Biochemist: The target is a UBC core domain-containing protein from Agaricomycetes.

Target sequence: MTHWNGTIIGPGQTVHENRIYSLRIDCGETYPDDPPTVRFISRVNLPFVNQSNGVVERSKLNVLVNWTRSESIETLLVSIRREMASFNNRKLPQPPEGSTF

Starting nanobody: DVQLVESGGGLVQPGGSLRLSCAASGFTSSIGRMSWFRQAPGKEREFIGAIVVSTGKTYYADSEKGRFTISRDNSKNTLYLQMNSLRPEDTAVYYCAAVLAVIVQQSGPTEYWGQGTLVTVSS

All structures and binding outcomes here are predictions, with no measurements behind them.

Numbering sequentially along each chain, what does R to I at position 33 in the nanobody's CDR1 do?

Structural biologist: That variant is predicted to bind worse, so the start remains the incumbent. Neither can be placed reliably on the target, leaving no contacts to explain the difference.

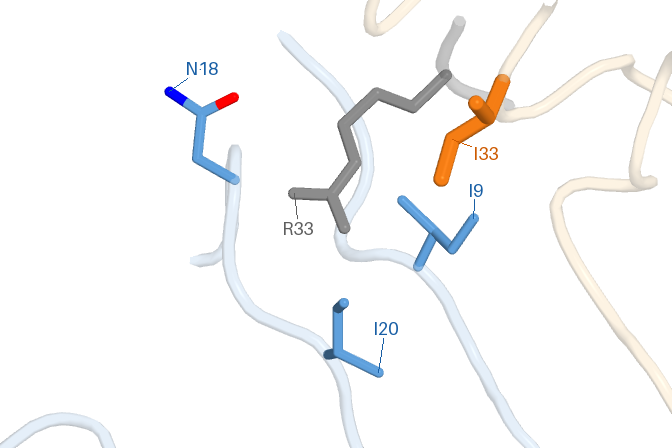
R to I at position 33, with the old side chain gray, the new one orange, and target I9, N18 and I20 blue. The close-ups each come from a single predicted structure, whose polar contacts are dashed; the text follows the consensus of the predictions, so the two can differ.

Biochemist: What about I to K at position 103, in CDR3?

Structural biologist: It brings a large predicted gain and becomes the incumbent. The nanobody now has a defined placement, with its K103 and target T7 joined by a backbone-to-backbone hydrogen bond. Isoleucine has the same backbone groups, so that bond alone does not explain the preference for lysine.

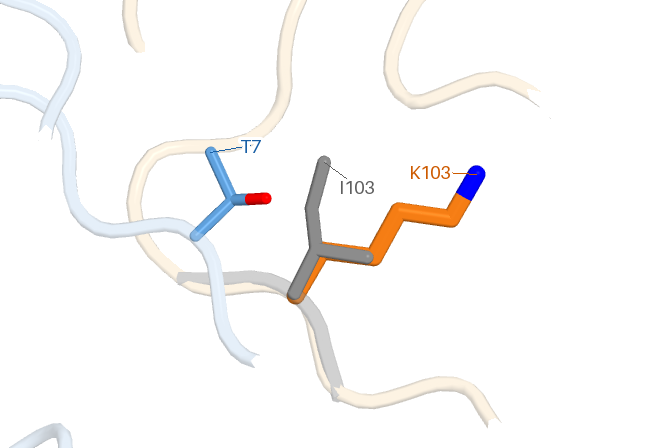
I to K at position 103, with target T7.

Biochemist: And Y to V at position 59, in CDR2?

Structural biologist: This is expected to reduce affinity, so tyrosine stays. Binder Y59 hydrogen-bonds to target E17 and rests against N18, whereas valine only grazes N18. Losing the ring's reach and its hydroxyl probably outweighs a new contact between binder A101 and target R81.

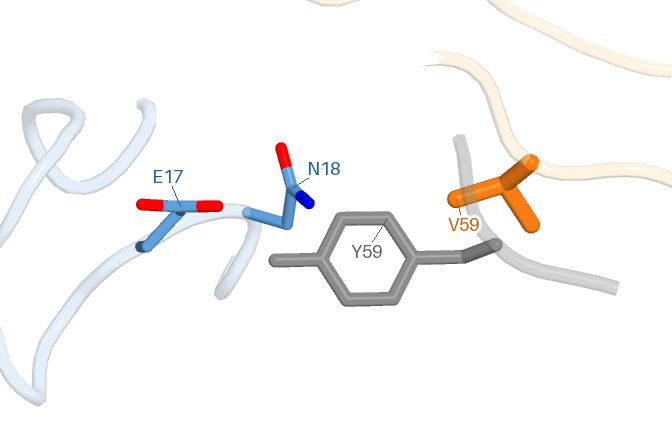
Y to V at position 59, with target E17 and N18.

Biochemist: How do S to H at position 29, G to F at position 32 and Q to L at position 105 fare together?

Structural biologist: The variant is far inferior by the score and is set aside. In CDR1, H29 loses serine's faint contact with target E74, while F32 presses against target I9, N18 and I20, where glycine only brushed I9. In CDR3, L105 trades a backbone bond with target N5 for packing against helical I73 and L77.

The whole nanobody shifts, gaining contacts with target E97 but losing the hydrogen bonds from its Y59 to target E17 and from its A101 to target I9. Added bulk may displace it, though no single replacement can be blamed.

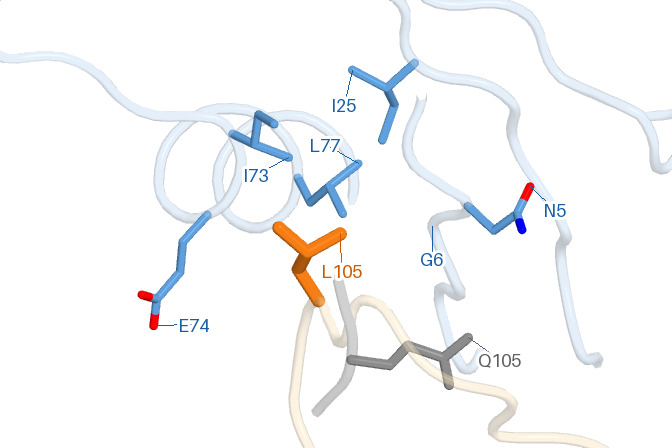
Q to L at position 105, with the old binder overlaid on the new placement and target residues including N5, I73 and L77.

Biochemist: What happens with K to M at position 103?

Structural biologist: There is a predicted loss, and lysine is kept. Methionine, long but uncharged, preserves the backbone bond with target T7. Elsewhere, binder S29 gains a hydrogen bond to target E74, but binder R33 and Y59 lose theirs to target N18 and E17.

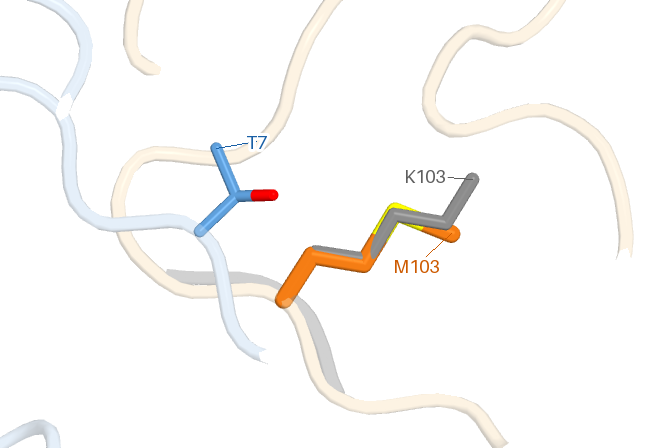
K to M at position 103, with target T7.

Biochemist: And K to S at position 103?

Structural biologist: Serine is also predicted to bind worse than the incumbent's lysine. The bond to target T7 survives, but binder Q106 loses its backbone hydrogen bond to target N5. A small polar side chain apparently cannot stand in for lysine either.

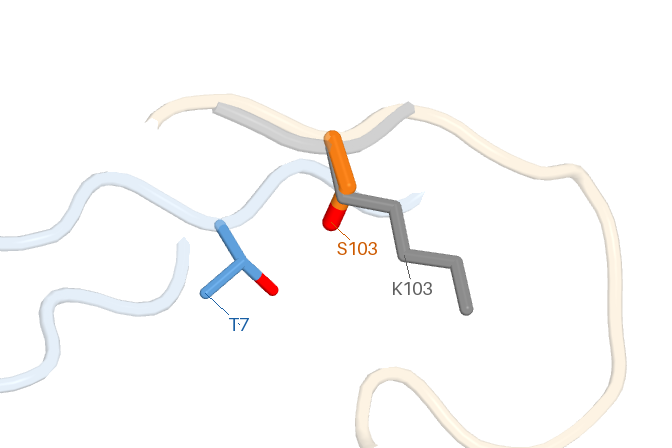
K to S at position 103, with target T7.

Biochemist: How does Y to H at position 59 compare?

Structural biologist: It is inferior by the score, so Y59 remains. Histidine still lies against target N18 and hydrogen-bonds to it, but gives up tyrosine's bond to E17. New links from binder S29 to target E74 and binder K57 to target E17 do not compensate. Together with valine, this suggests that tyrosine's reach to E17 matters.

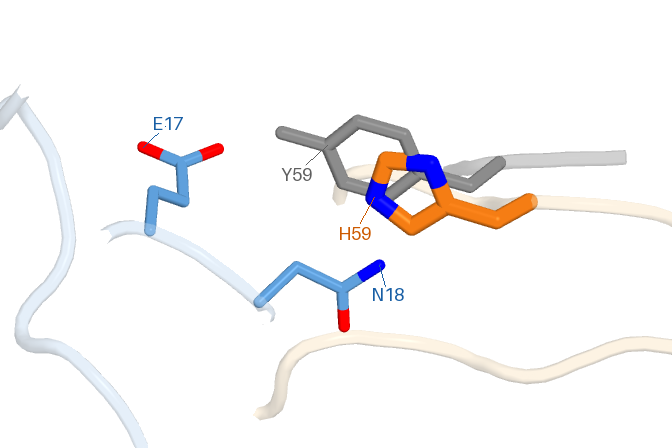
Y to H at position 59, with target E17 and N18.

Biochemist: What about K to R at position 103?

Structural biologist: Predicted binding is about the same, and K103 stays. Arginine keeps the backbone bond with target T7, while binder R33 adds a hydrogen bond to target N18 and binder A101 meets target R81. Across this position, a long, positively charged side chain seems favored, although no direct partner for the charge appears.

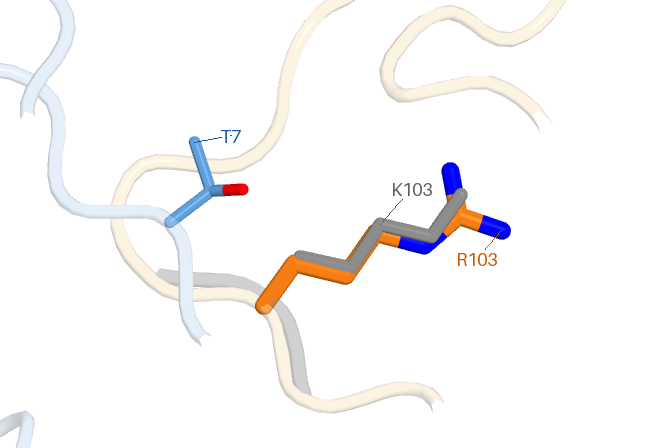
K to R at position 103, with target T7.

Biochemist: And V to A at position 99, in CDR3?

Structural biologist: The two are roughly level by the score, so valine is retained. Both side chains touch target I9, and the same extra contacts with target N18 and R81 appear. A methyl group seems sufficient for this hydrophobic contact.

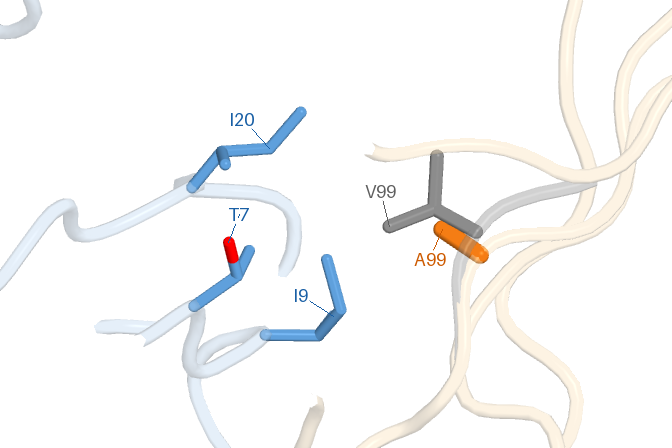
V to A at position 99, with target T7, I9 and I20.

Biochemist: What does K to R at position 57 do in CDR2?

Structural biologist: It is expected to enhance affinity, and R57 joins K103 in the incumbent. Lysine hardly reaches target E17, whereas arginine forms a salt bridge with it, and binder T55 gains a hydrogen bond there too. Since the charge is unchanged, the benefit plausibly comes from arginine's reach and flat guanidinium group, which pairs well with a carboxylate.

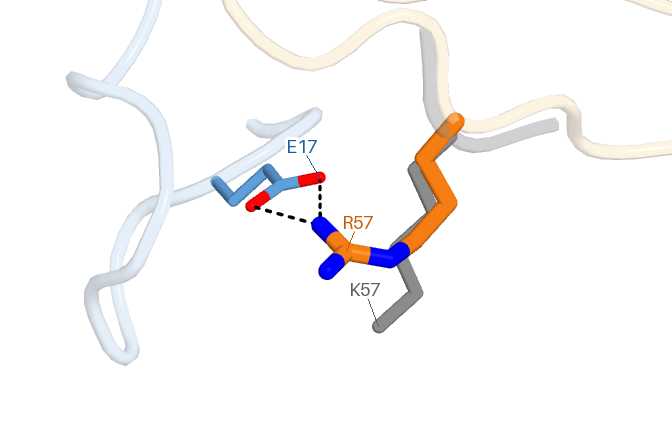
K to R at position 57, with target E17.

Biochemist: How about combining S to T at position 54, Y to L at position 59 and V to M at position 102?

Structural biologist: That gives a large predicted loss, and none is carried forward. Binder T54, like serine, only skims target G12. Binder L59 loses the hydrogen bond to target E17 and most contact with N18. In CDR3, M102 keeps valine's contacts with target L77, V78 and R81 and adds I8, while binder T110 loses contact with target T7. Removing tyrosine is a plausible contributor, given the other replacements there, but these effects cannot be separated.

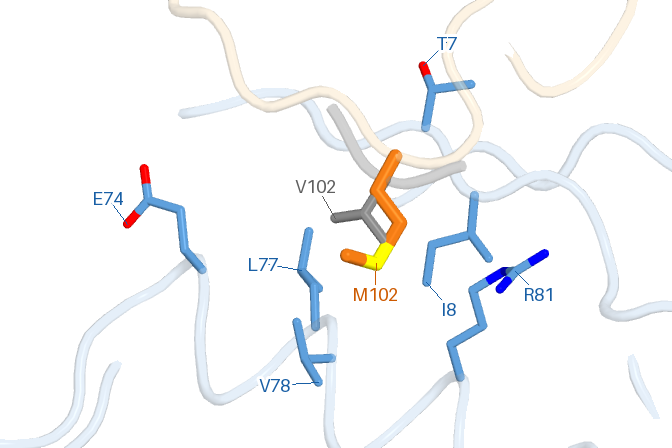
V to M at position 102, with target residues including I8, L77, V78 and R81.

Biochemist: And R to S at position 57?

Structural biologist: The variant is predicted to bind worse, so arginine stays. Serine still hydrogen-bonds to target E17 but cannot form a salt bridge. Alongside lysine, this suggests that the position benefits from both positive charge and the geometry to deliver it.

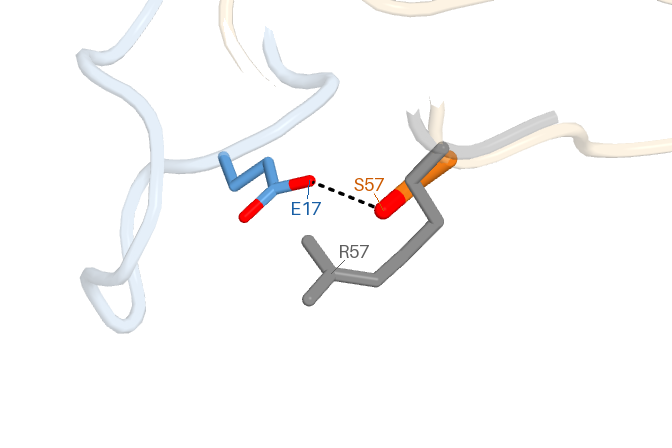
R to S at position 57, with target E17.

Biochemist: What comes of R to L at position 33?

Structural biologist: Expected affinity is essentially unchanged, and the incumbent keeps R33. Arginine's hydrogen bond to the backbone of target N18 gives way to leucine nestling against target I20. Hydrophobic contact apparently makes up for the polar one.

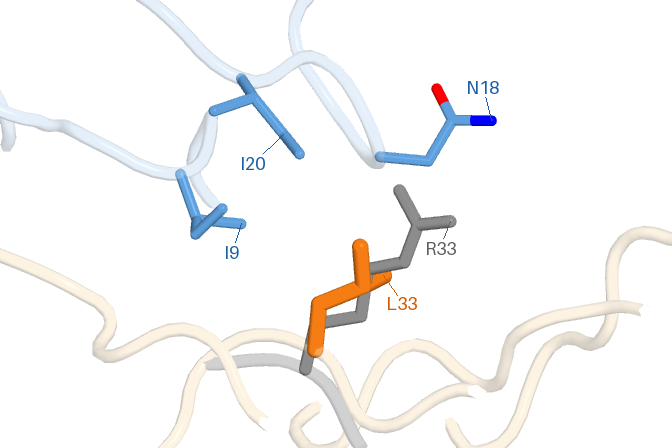
R to L at position 33, with target I9, N18 and I20.

Biochemist: And R to Q at position 33?

Structural biologist: Glutamine is predicted to bind far worse and is dropped. It makes only glancing contact with target N18. Binder V52 also loses its packing against target E17 and N18, and binder Y59 its bond to E17. Offering neither arginine's bond nor leucine's packing, glutamine may leave CDR2 poorly supported against this target loop.

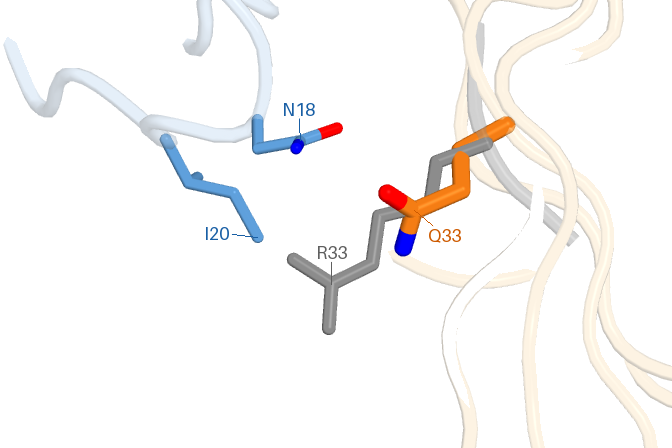
R to Q at position 33, with target N18 and I20.

Biochemist: What about Q to M at position 105?

Structural biologist: It makes little difference by the score, so Q105 remains. The backbone bond with target N5 persists, which may explain the tolerance. Added contacts from binder A101 and V104 to target R81 and E74 bring no evident benefit.

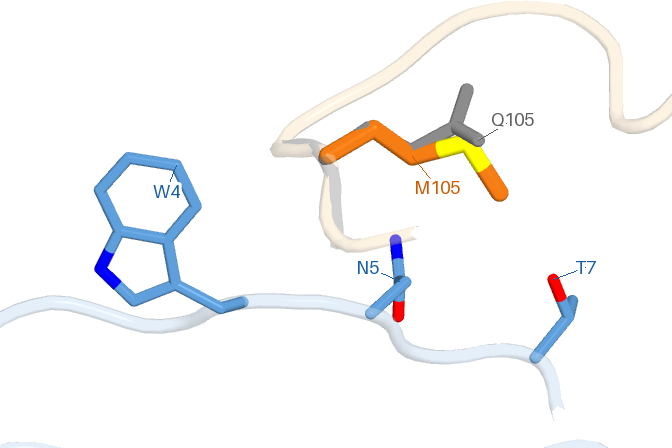
Q to M at position 105, with target W4, N5 and T7.

Biochemist: How do S to E at position 54, Q to R at position 106 and E to H at position 111 fare together?

Structural biologist: This variant is superior by the score and becomes the incumbent. Where serine scarcely met target G12, binder E54 hydrogen-bonds to its backbone and forms a salt bridge with target R81. Binder R106 keeps glutamine's packing against target W4 and backbone bond to N5, and adds a bond to the backbone of H3. Binder H111 lightly touches target I20, where glutamate had no stable contact, and binder V104 gains contact with target E74. The new polar links could explain the gain, but no replacement is tested alone.

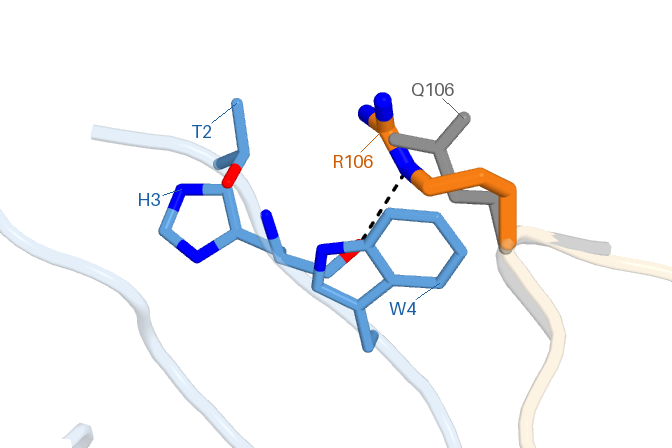
Q to R at position 106, with target T2, H3 and W4.

Biochemist: Which design is best overall?

Structural biologist: This incumbent, which is predicted to bind far better than the start and has a confidently modelled interface. It carries the replacements that give E54, R57, K103, R106 and H111.

Final nanobody: DVQLVESGGGLVQPGGSLRLSCAASGFTSSIGRMSWFRQAPGKEREFIGAIVVETGRTYYADSEKGRFTISRDNSKNTLYLQMNSLRPEDTAVYYCAAVLAVKVQRSGPTHYWGQGTLVTVSS

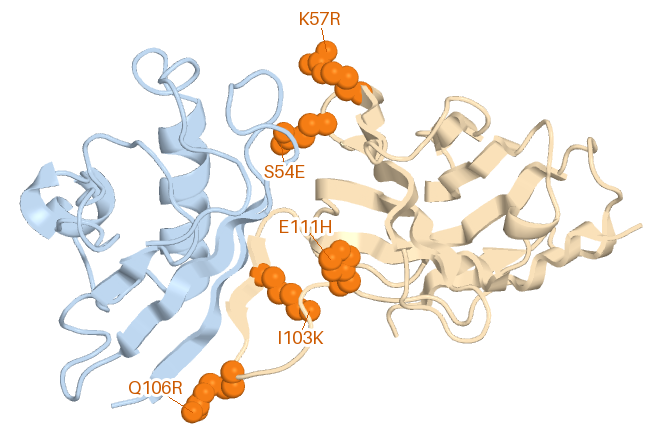
The whole final complex, with the target pale blue, the binder pale orange and side chains that differ from the start as orange spheres.

Biochemist: So what does this target want from a binder?

Structural biologist: The predictions favor a CDR3 that runs alongside a target strand, with binder A101, K103 and Q105 bonding backbone to backbone with target I9, T7 and N5. Position 103 does best with lysine or arginine, while 105 accepts methionine and nearby 99 accepts alanine. The intervening V102 and V104 present hydrophobic side chains to the target helix around L77, and binder R106 lies against target W4.

They also favor surrounding target E17 with hydrogen-bond donors from CDR2: threonine at 55, arginine at 57 and tyrosine at 59. Glutamate at 54 complements target R81, though its support comes only from a combined variant. Binder position 33 suits arginine bonding to target N18 or leucine against target I20.

The predictions argue against glutamine at 33, valine or histidine at 59, serine at 57 and the uncharged residues tried at 103. They also disfavor gaining contacts elsewhere at the cost of the bonds to target E17 and the strand.